Mutating a nanobody against YgiN

The target is the Pseudomonas quinol monooxygenase YgiN: MSIDIVVFFSVSAANRVELGRHFSELAAHTLNEPGCQRFEVYEQSPEAGGFALVERWQDDSAISDHMGMPYTEHFIANAKHLIEHSEVHRLTSLTRD

The starting nanobody, numbered sequentially along its chain, is: QVQLQESGGGLVQAGGSLRLSCAASGRTDTIFAMGWFRQAPGKEREFVAAITIFDGKTNYADSVKGRFTISRDNAKNTVYLQMNSLKPEDTAVYYCAAVELYGLLGYDGYWGQGTQVTVSS

The two are predicted to dock like this:
Amino acid sequence: MSIDIVVFFSVSAANRVELGRHFSELAAHTLNEPGCQRFEVYEQSPEAGGFALVERWQDDSAISDHMGMPYTEHFIANAKHLIEHSEVHRLTSLTRD
Amino acid sequence: QVQLQESGGGLVQAGGSLRLSCAASGRTDTIFAMGWFRQAPGKEREFVAAITIFDGKTNYADSVKGRFTISRDNAKNTVYLQMNSLKPEDTAVYYCAAVELYGLLGYDGYWGQGTQVTVSS
């Protein structure tokens, strides 16, 4: 059964462009993972100032593989300090079979 | 919001064993990894062992490899640290830690209150 995840990230205005570049790079690599069914990055409105990451994974093992990829580790090492707060939600679709 | 509760610490002679437990409660379904850190008096907190929740992969500090084993009971949202062949240098406060996705264990996320392990010679 696939796993849906949404993560909200807050960021200061000063760090928004740099963080967005990191997200774009992460997404470009992540979409090639066999277990990745969705990996989309959204910028919130300028007033809200953050990002949303919308993910779908084949199973828990796919998530674990993703977290161990070199580009994911690079993101954590180099981009995480730009993030003020993150909020992770594991979801079940109300409308998808 | 995750709360971590350690138990199982105590006083033991060198060569002995202890098993630490850490029970997670609250919104635990986003926890990616749990583990143990320890802090001896006057020293910085150091990594001991970790387990990824999703696939059970483990990692250990070199100083405890072969002596300590981390495991998880998924039904109880609890991780265990079996500590065998204990040495006086293992004496420390042991802290349970947990982290959500994209977090770095030991730097982000949640901590327990700590449990004292004392190994006498």

All structures and outcomes here are computed predictions, untested by experiment.

Q: The binder's Thr52 (CDR2) and Leu104 (CDR3) only graze the target's Ser64 and Lys80, respectively. Is binding preserved with Thr52Ile and Leu104Arg?

A: Preserved and improved, the prediction says, so this variant becomes the template, the design that later mutations build on. Ile52 still grazes Ser64, and Arg104 brushes the target's Ile76. The binder's Arg27 gains a hydrogen bond to target His89, while its Asp108 loses a salt bridge to Lys80. These contacts don't explain the gain or single out either mutation.

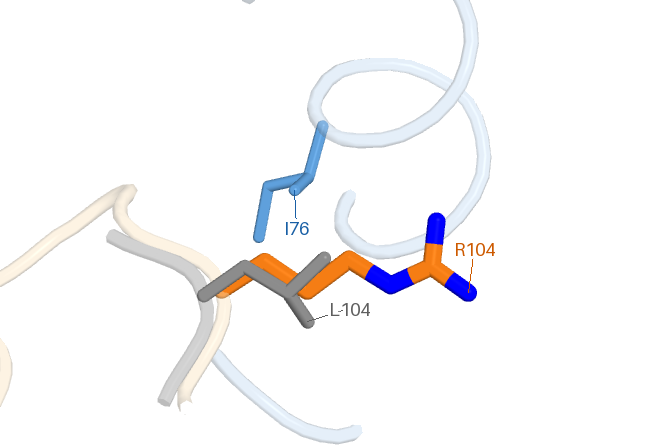
Leu104Arg near target Ile76, with the old side chain gray, the new one orange and target residues blue. These views use one predicted model apiece and draw its polar contacts as dashes; the text counts only contacts that most of the models share.

Q: The binder's Phe54 (CDR2) rests against the target's helical Asp60 and Ile63, and its Leu101 (CDR3) nestles among target Ile5, Ile63, Met67 and Val88. Do Phe54Ser and Leu101Pro make it a weaker binder?

A: Yes, far weaker in the model, which finds no reliable placement for it. Proline may distort CDR3 and fill that hydrophobic patch poorly, but the serine could contribute too.

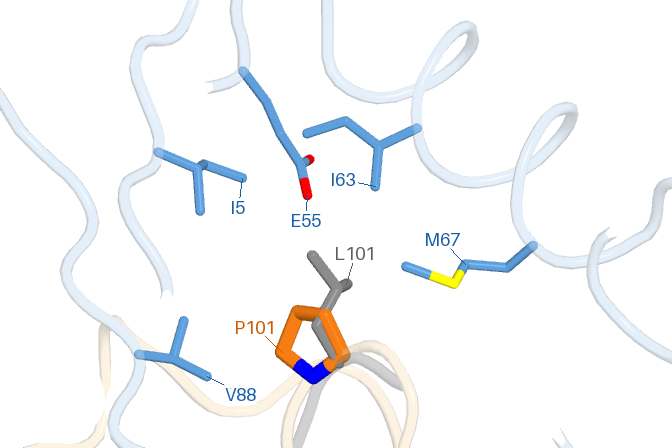
Leu101Pro with target Ile5, Ile63, Met67 and Val88.

Q: Phe54Glu replaces the same binder ring beside target Asp60 and Ile63, and Asp108Pro replaces a CDR3 residue touching target Lys80. How is the favourability of binding affected?

A: It is predicted to drop sharply, leaving the binding geometry uncertain. Glutamate could be repelled by Asp60, while proline removes a negative charge near Lys80 and constrains the loop. Either might be responsible.

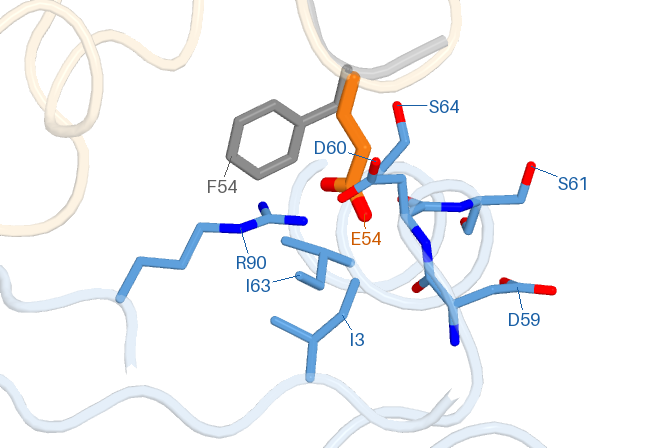
Phe54Glu near target Asp60, Ile63 and Ser64, with the variant laid onto the earlier design's pose.

Q: The binder's Arg27 (CDR1) hydrogen-bonds to target His89 and the Val88 backbone. Its Tyr102 (CDR3) sits among target Val7, Leu53, Met67 and Thr72, hydrogen-bonding to Glu55 and His66. Tighter or looser after Arg27Tyr and Tyr102His?

A: Much looser, by prediction, with no dependable complex. The shorter histidine probably cannot both fill the pocket and reach its polar partners, though losing Arg27 may also matter.

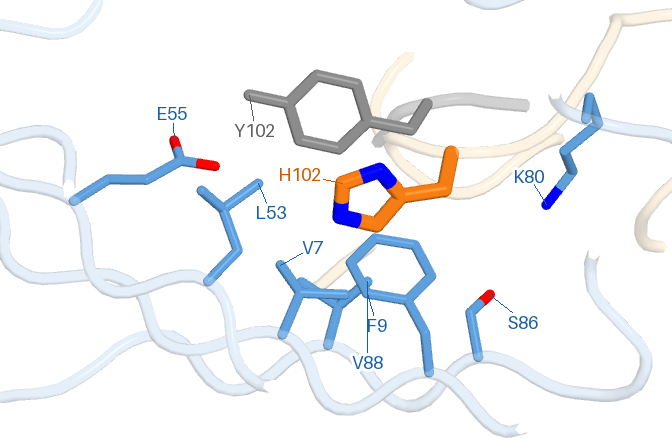
Tyr102His near target Val7, Leu53 and Glu55, with the variant laid onto the earlier design's pose.

Q: The binder's Phe32 (CDR1) lies against target Ser64 and Met67, and its Asp108 against Lys80. Does binding hold up with Phe32Leu and Asp108Glu?

A: No, predicted binding is reduced. Leu32 keeps only Met67, and the binder's Tyr102 loses touch with target Thr72. Glu108 forms a salt bridge to Lys80, yet the variant still falls behind, perhaps because leucine covers the helix less well than a flat ring.

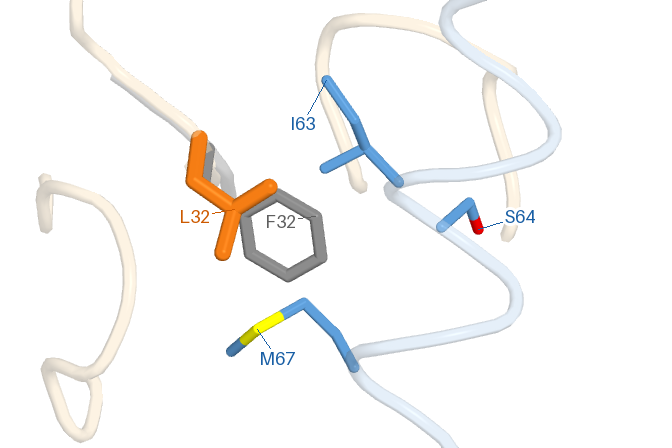
Phe32Leu with target Ile63, Ser64 and Met67.

Q: Next to the binder's Tyr102, with its hydrogen bonds to target Glu55 and His66, Gly103 skims target Ile76 and Lys80. Would Tyr102Ser and Gly103Trp weaken binding?

A: Yes, severely, according to the model, which cannot settle on an arrangement. Serine would leave the pocket largely empty, and tryptophan may crowd a spot suited to glycine. The two effects can't be separated.

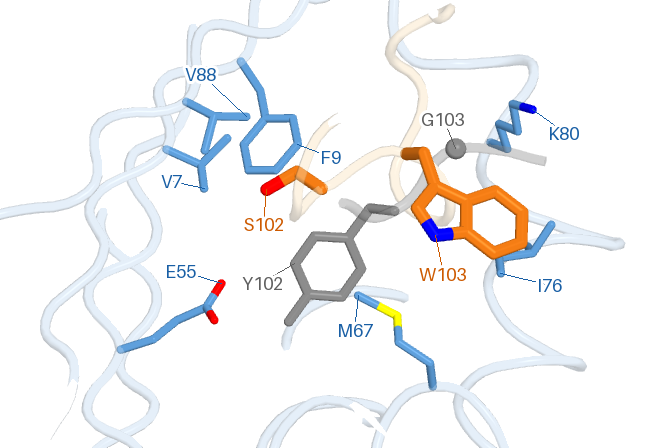
Tyr102Ser and Gly103Trp with target Val7, Glu55, Met67, Ile76 and Lys80.

Q: What does Leu101Ile, at the binder position touching target Ile5, Ile63, Met67 and Val88, do to the favourability of binding?

A: It is essentially unaffected in the prediction, and the template keeps leucine. Ile101 holds the strand residues Ile5 and Val88 but loses Ile63 and Met67. The binder's Asp29 and Thr30 settle against target Arg90, while its Lys57 loses a salt bridge to target Asp65. The patch seems to accept either hydrophobic shape.

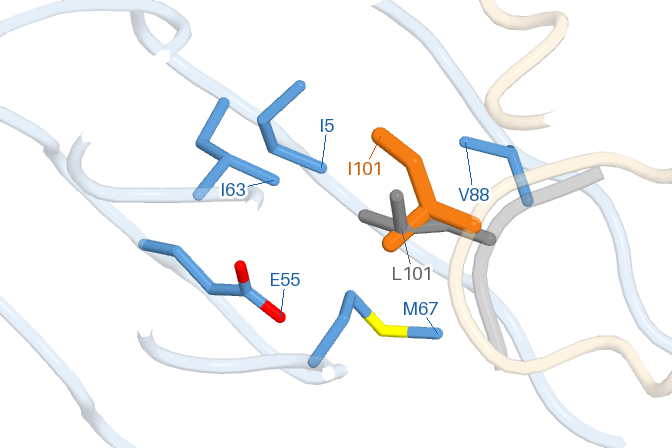
Leu101Ile with target Ile5, Ile63, Met67 and Val88.

Q: Tighter or looser after Phe54Met, where the binder's ring meets target Asp60 and Ile63?

A: Neither, really, in the model, so the template stands. Methionine keeps both contacts, suggesting that an aromatic ring is unnecessary here. The binder also gives up Arg27's hydrogen bond to target His89 and Phe32's contact with Ser64, at no evident net cost.

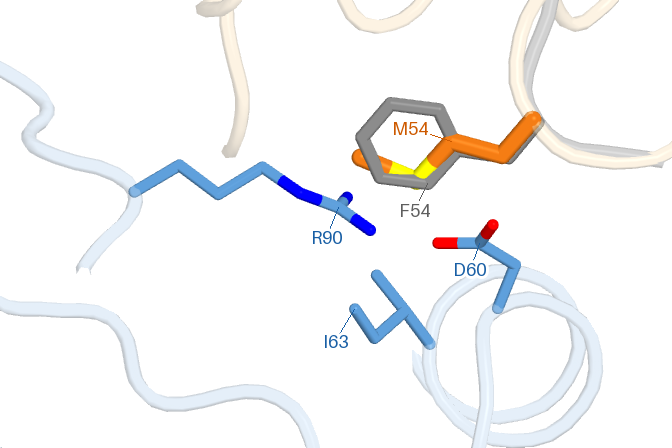
Phe54Met with target Asp60, Ile63 and Arg90.

Q: The binder's Lys57 (CDR2) forms a salt bridge with Asp65 on a target helix. Is binding preserved with Lys57Arg?

A: Yes, and predicted to improve, making this the new template. Arginine bridges to the same aspartate. Its broad, flat guanidinium group may pair with the carboxylate more securely than lysine's amine does.

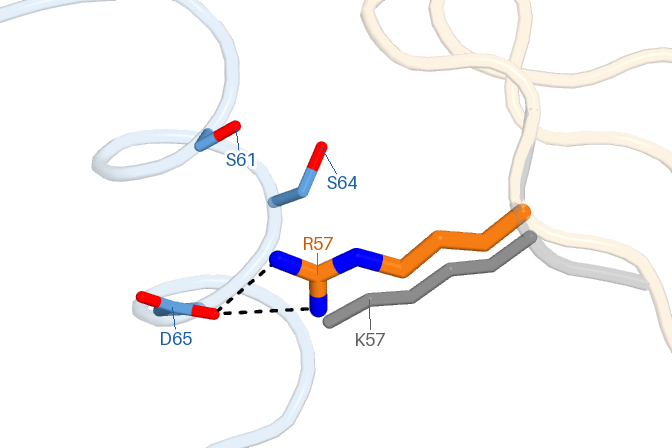
Lys57Arg with target Ser61, Ser64 and Asp65.

Q: The binder's Asp29 (CDR1) lightly touches target Arg90, and its Phe32 covers Ser64 and Met67. I wonder, do Asp29Gln and Phe32Lys make for a weaker binder?

A: Yes, a much weaker one is predicted, with no trustworthy docking. Placing lysine's charge against Met67 is plausibly costly, though removing the acid near Arg90 could add to the damage.

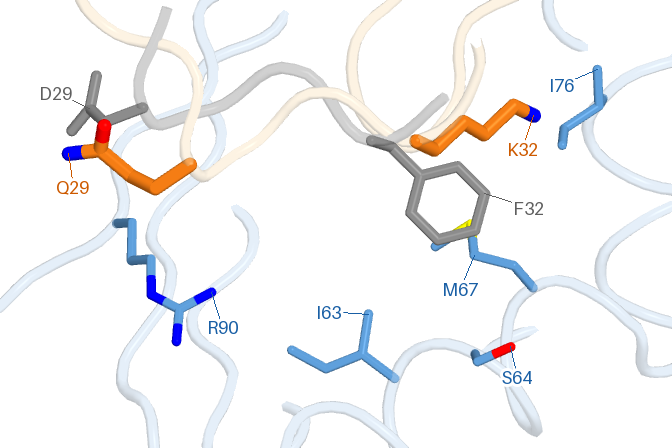
Phe32Lys and Asp29Gln with target Ile63, Ser64, Met67 and Arg90.

Q: The binder's Tyr102 hydrogen-bonds to target Glu55 and His66 in its pocket, and makes a backbone hydrogen bond with Lys80. How does Tyr102Phe affect the favourability of binding?

A: It plunges in the prediction, and the binder has no convincing placement. Only a hydroxyl has been removed, which strongly suggests that the bonds to Glu55 and His66 anchor the interface. A bare ring would leave those polar groups without their partner.

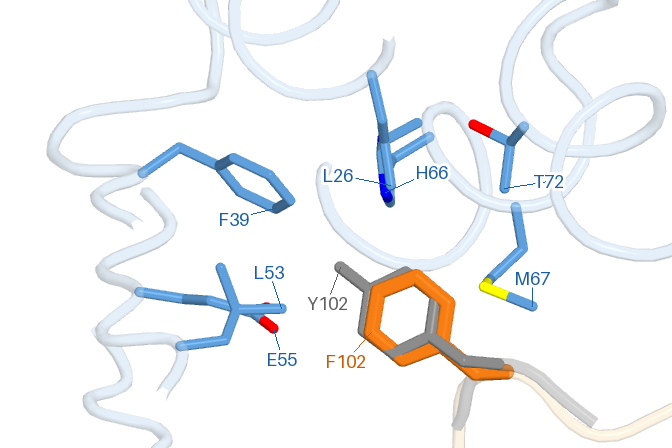
Tyr102Phe with target Leu53, Glu55, His66, Met67 and Thr72.

Q: The binder's Arg57 pairs with target Asp65, and its Arg104 brushes target Ile76 and Ala77. Tighter or looser after Arg57Lys and Arg104Gln?

A: Looser, the model says. Lys57 keeps the salt bridge and Gln104 grazes Ile76. The binder even gains contact between Asp55 and target Ser64, and regains Asp108's bridge to Lys80. Undoing the earlier gain at position 57 could account for the decline, so glutamine's part is unclear.

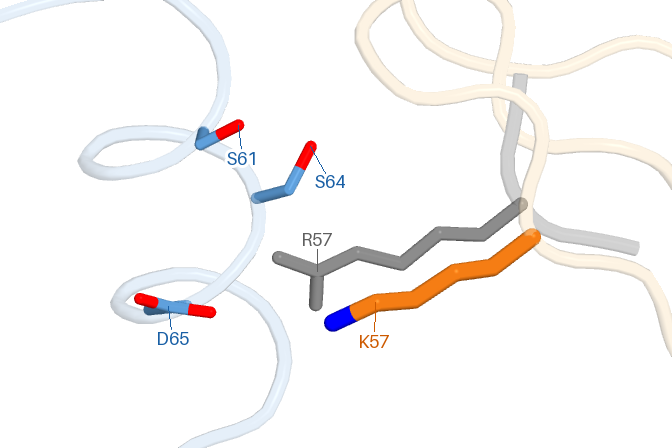
Arg57Lys with target Ser61, Ser64 and Asp65.

Q: Is binding preserved when Arg104Gln, at the binder's light contact with target Ile76 and Ala77, comes with Tyr107Trp, at a CDR3 position with no steady target contact?

A: No, it is computed to fall. Gln104 skims Ile76 and Lys80, and Trp107 finds no lasting partner. The binder's Thr30 reaches target Arg90 and its Asp108 bridges to Lys80, so the contacts don't explain the loss. Both Gln104 variants fare worse, hinting at a preference for arginine, but neither isolates it.

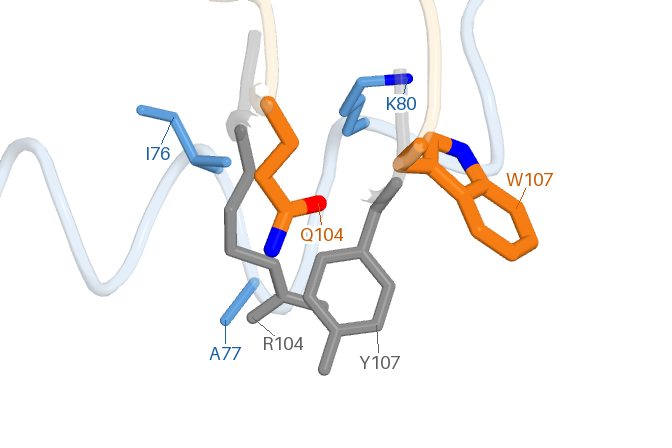
Arg104Gln and Tyr107Trp with target Ile76, Ala77 and Lys80.

Q: Does Phe32Met, replacing the binder's ring over target Ser64 and Met67, give a weaker binder?

A: Yes, predicted binding is weaker. Met32 retains only Met67, although the binder's Thr30 picks up target Arg90. This lone mutation suggests that hydrophobicity is not enough and that the site prefers a rigid, flat ring.

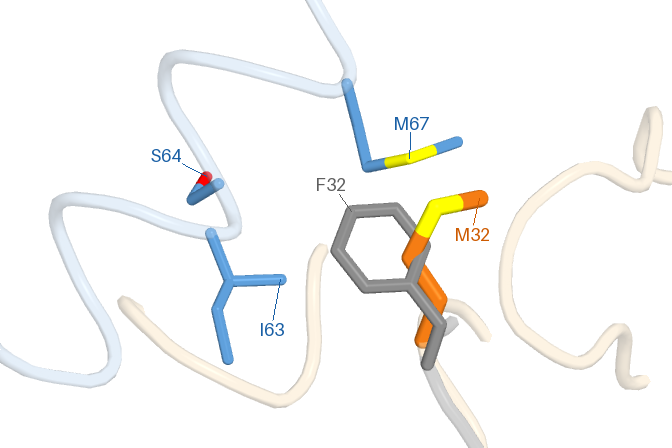
Phe32Met with target Ile63, Ser64 and Met67.

Q: Phe54Gly removes the binder's side chain beside target Asp60 and Ile63 altogether. What happens to the favourability of binding?

A: It goes up in the model, and this variant becomes the template. Gly54 only grazes Asp60, while the binder's Phe32 now reaches Ile63. Removing the bulk, or freeing the CDR2 backbone, may let the neighbouring residues seat better. In hindsight, lost bulk at position 54 is an unlikely explanation for the earlier serine and glutamate variants.

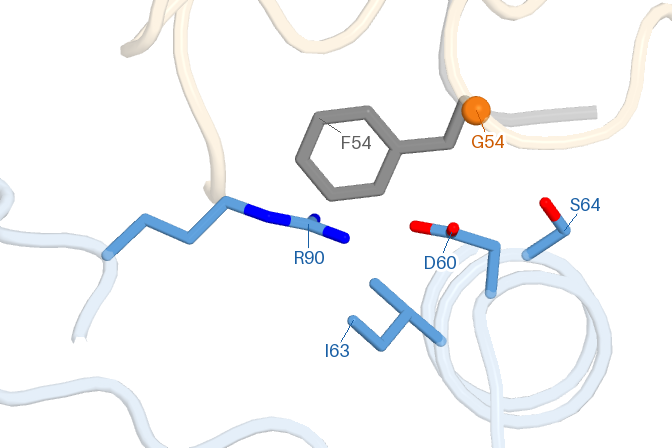
Phe54Gly with target Asp60, Ile63, Ser64 and Arg90.

Q: The binder's Phe32 now spans target Ile63, Ser64 and Met67. Tighter or looser after Phe32Tyr?

A: Neither: predicted binding is about equal, and phenylalanine stays. Tyr32 keeps Ile63 and Met67 but not Ser64, and the binder's Asp55 loses contact with target Ser61. The aromatic ring appears to matter more than the Ser64 contact.

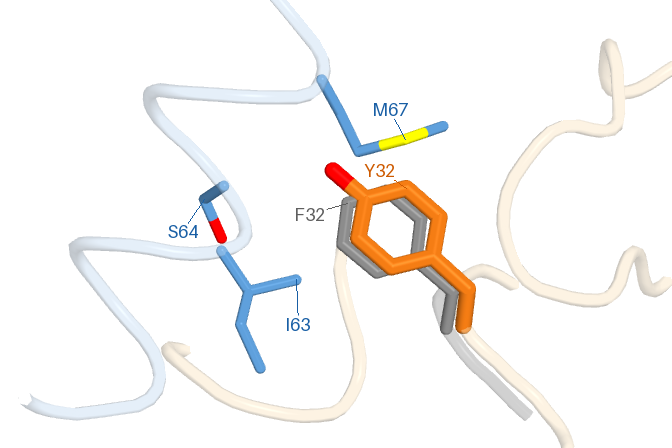
Phe32Tyr with target Ile63, Ser64 and Met67.

The best design overall carries Thr52Ile, Phe54Gly, Lys57Arg and Leu104Arg, and is predicted to bind far better than the start, with a confidently modelled interface. Its sequence is: QVQLQESGGGLVQAGGSLRLSCAASGRTDTIFAMGWFRQAPGKEREFVAAIIIGDGRTNYADSVKGRFTISRDNAKNTVYLQMNSLKPEDTAVYYCAAVELYGRLGYDGYWGQGTQVTVSS

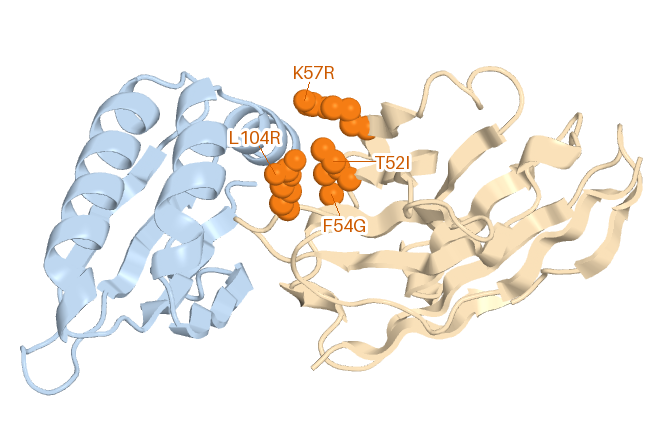
The final complex, with the target pale blue, the binder pale orange and side chains that differ from the start as orange spheres.

The predictions favor, above all, a tyrosine at binder position 102, with its ring against the target's Leu53, Met67 and Thr72 and its hydroxyl bonded to Glu55 and His66. Beside it, position 101 suits leucine or isoleucine against target Ile5 and Val88, and position 32 suits an aromatic ring over target Ile63 and Met67.

In the binder's CDR2, they favor arginine at 57 opposite target Asp65 and glycine at 54. The final model also has the binder's Asp55 hydrogen-bonded to target Ser64, and its Ile52 resting against that serine. Ile52 and Arg104 are worth keeping, though their benefit appears only as a pair.

The clearest things to avoid are removing the hydroxyl at binder position 102 and replacing the ring at 32 with a flexible chain. Prolines at 101 or 108, lysine at 32 and an acid at 54 are also suspect, although each comes with a second mutation. A salt bridge to target Lys80 seems a low priority, since it appears in several variants predicted to bind worse.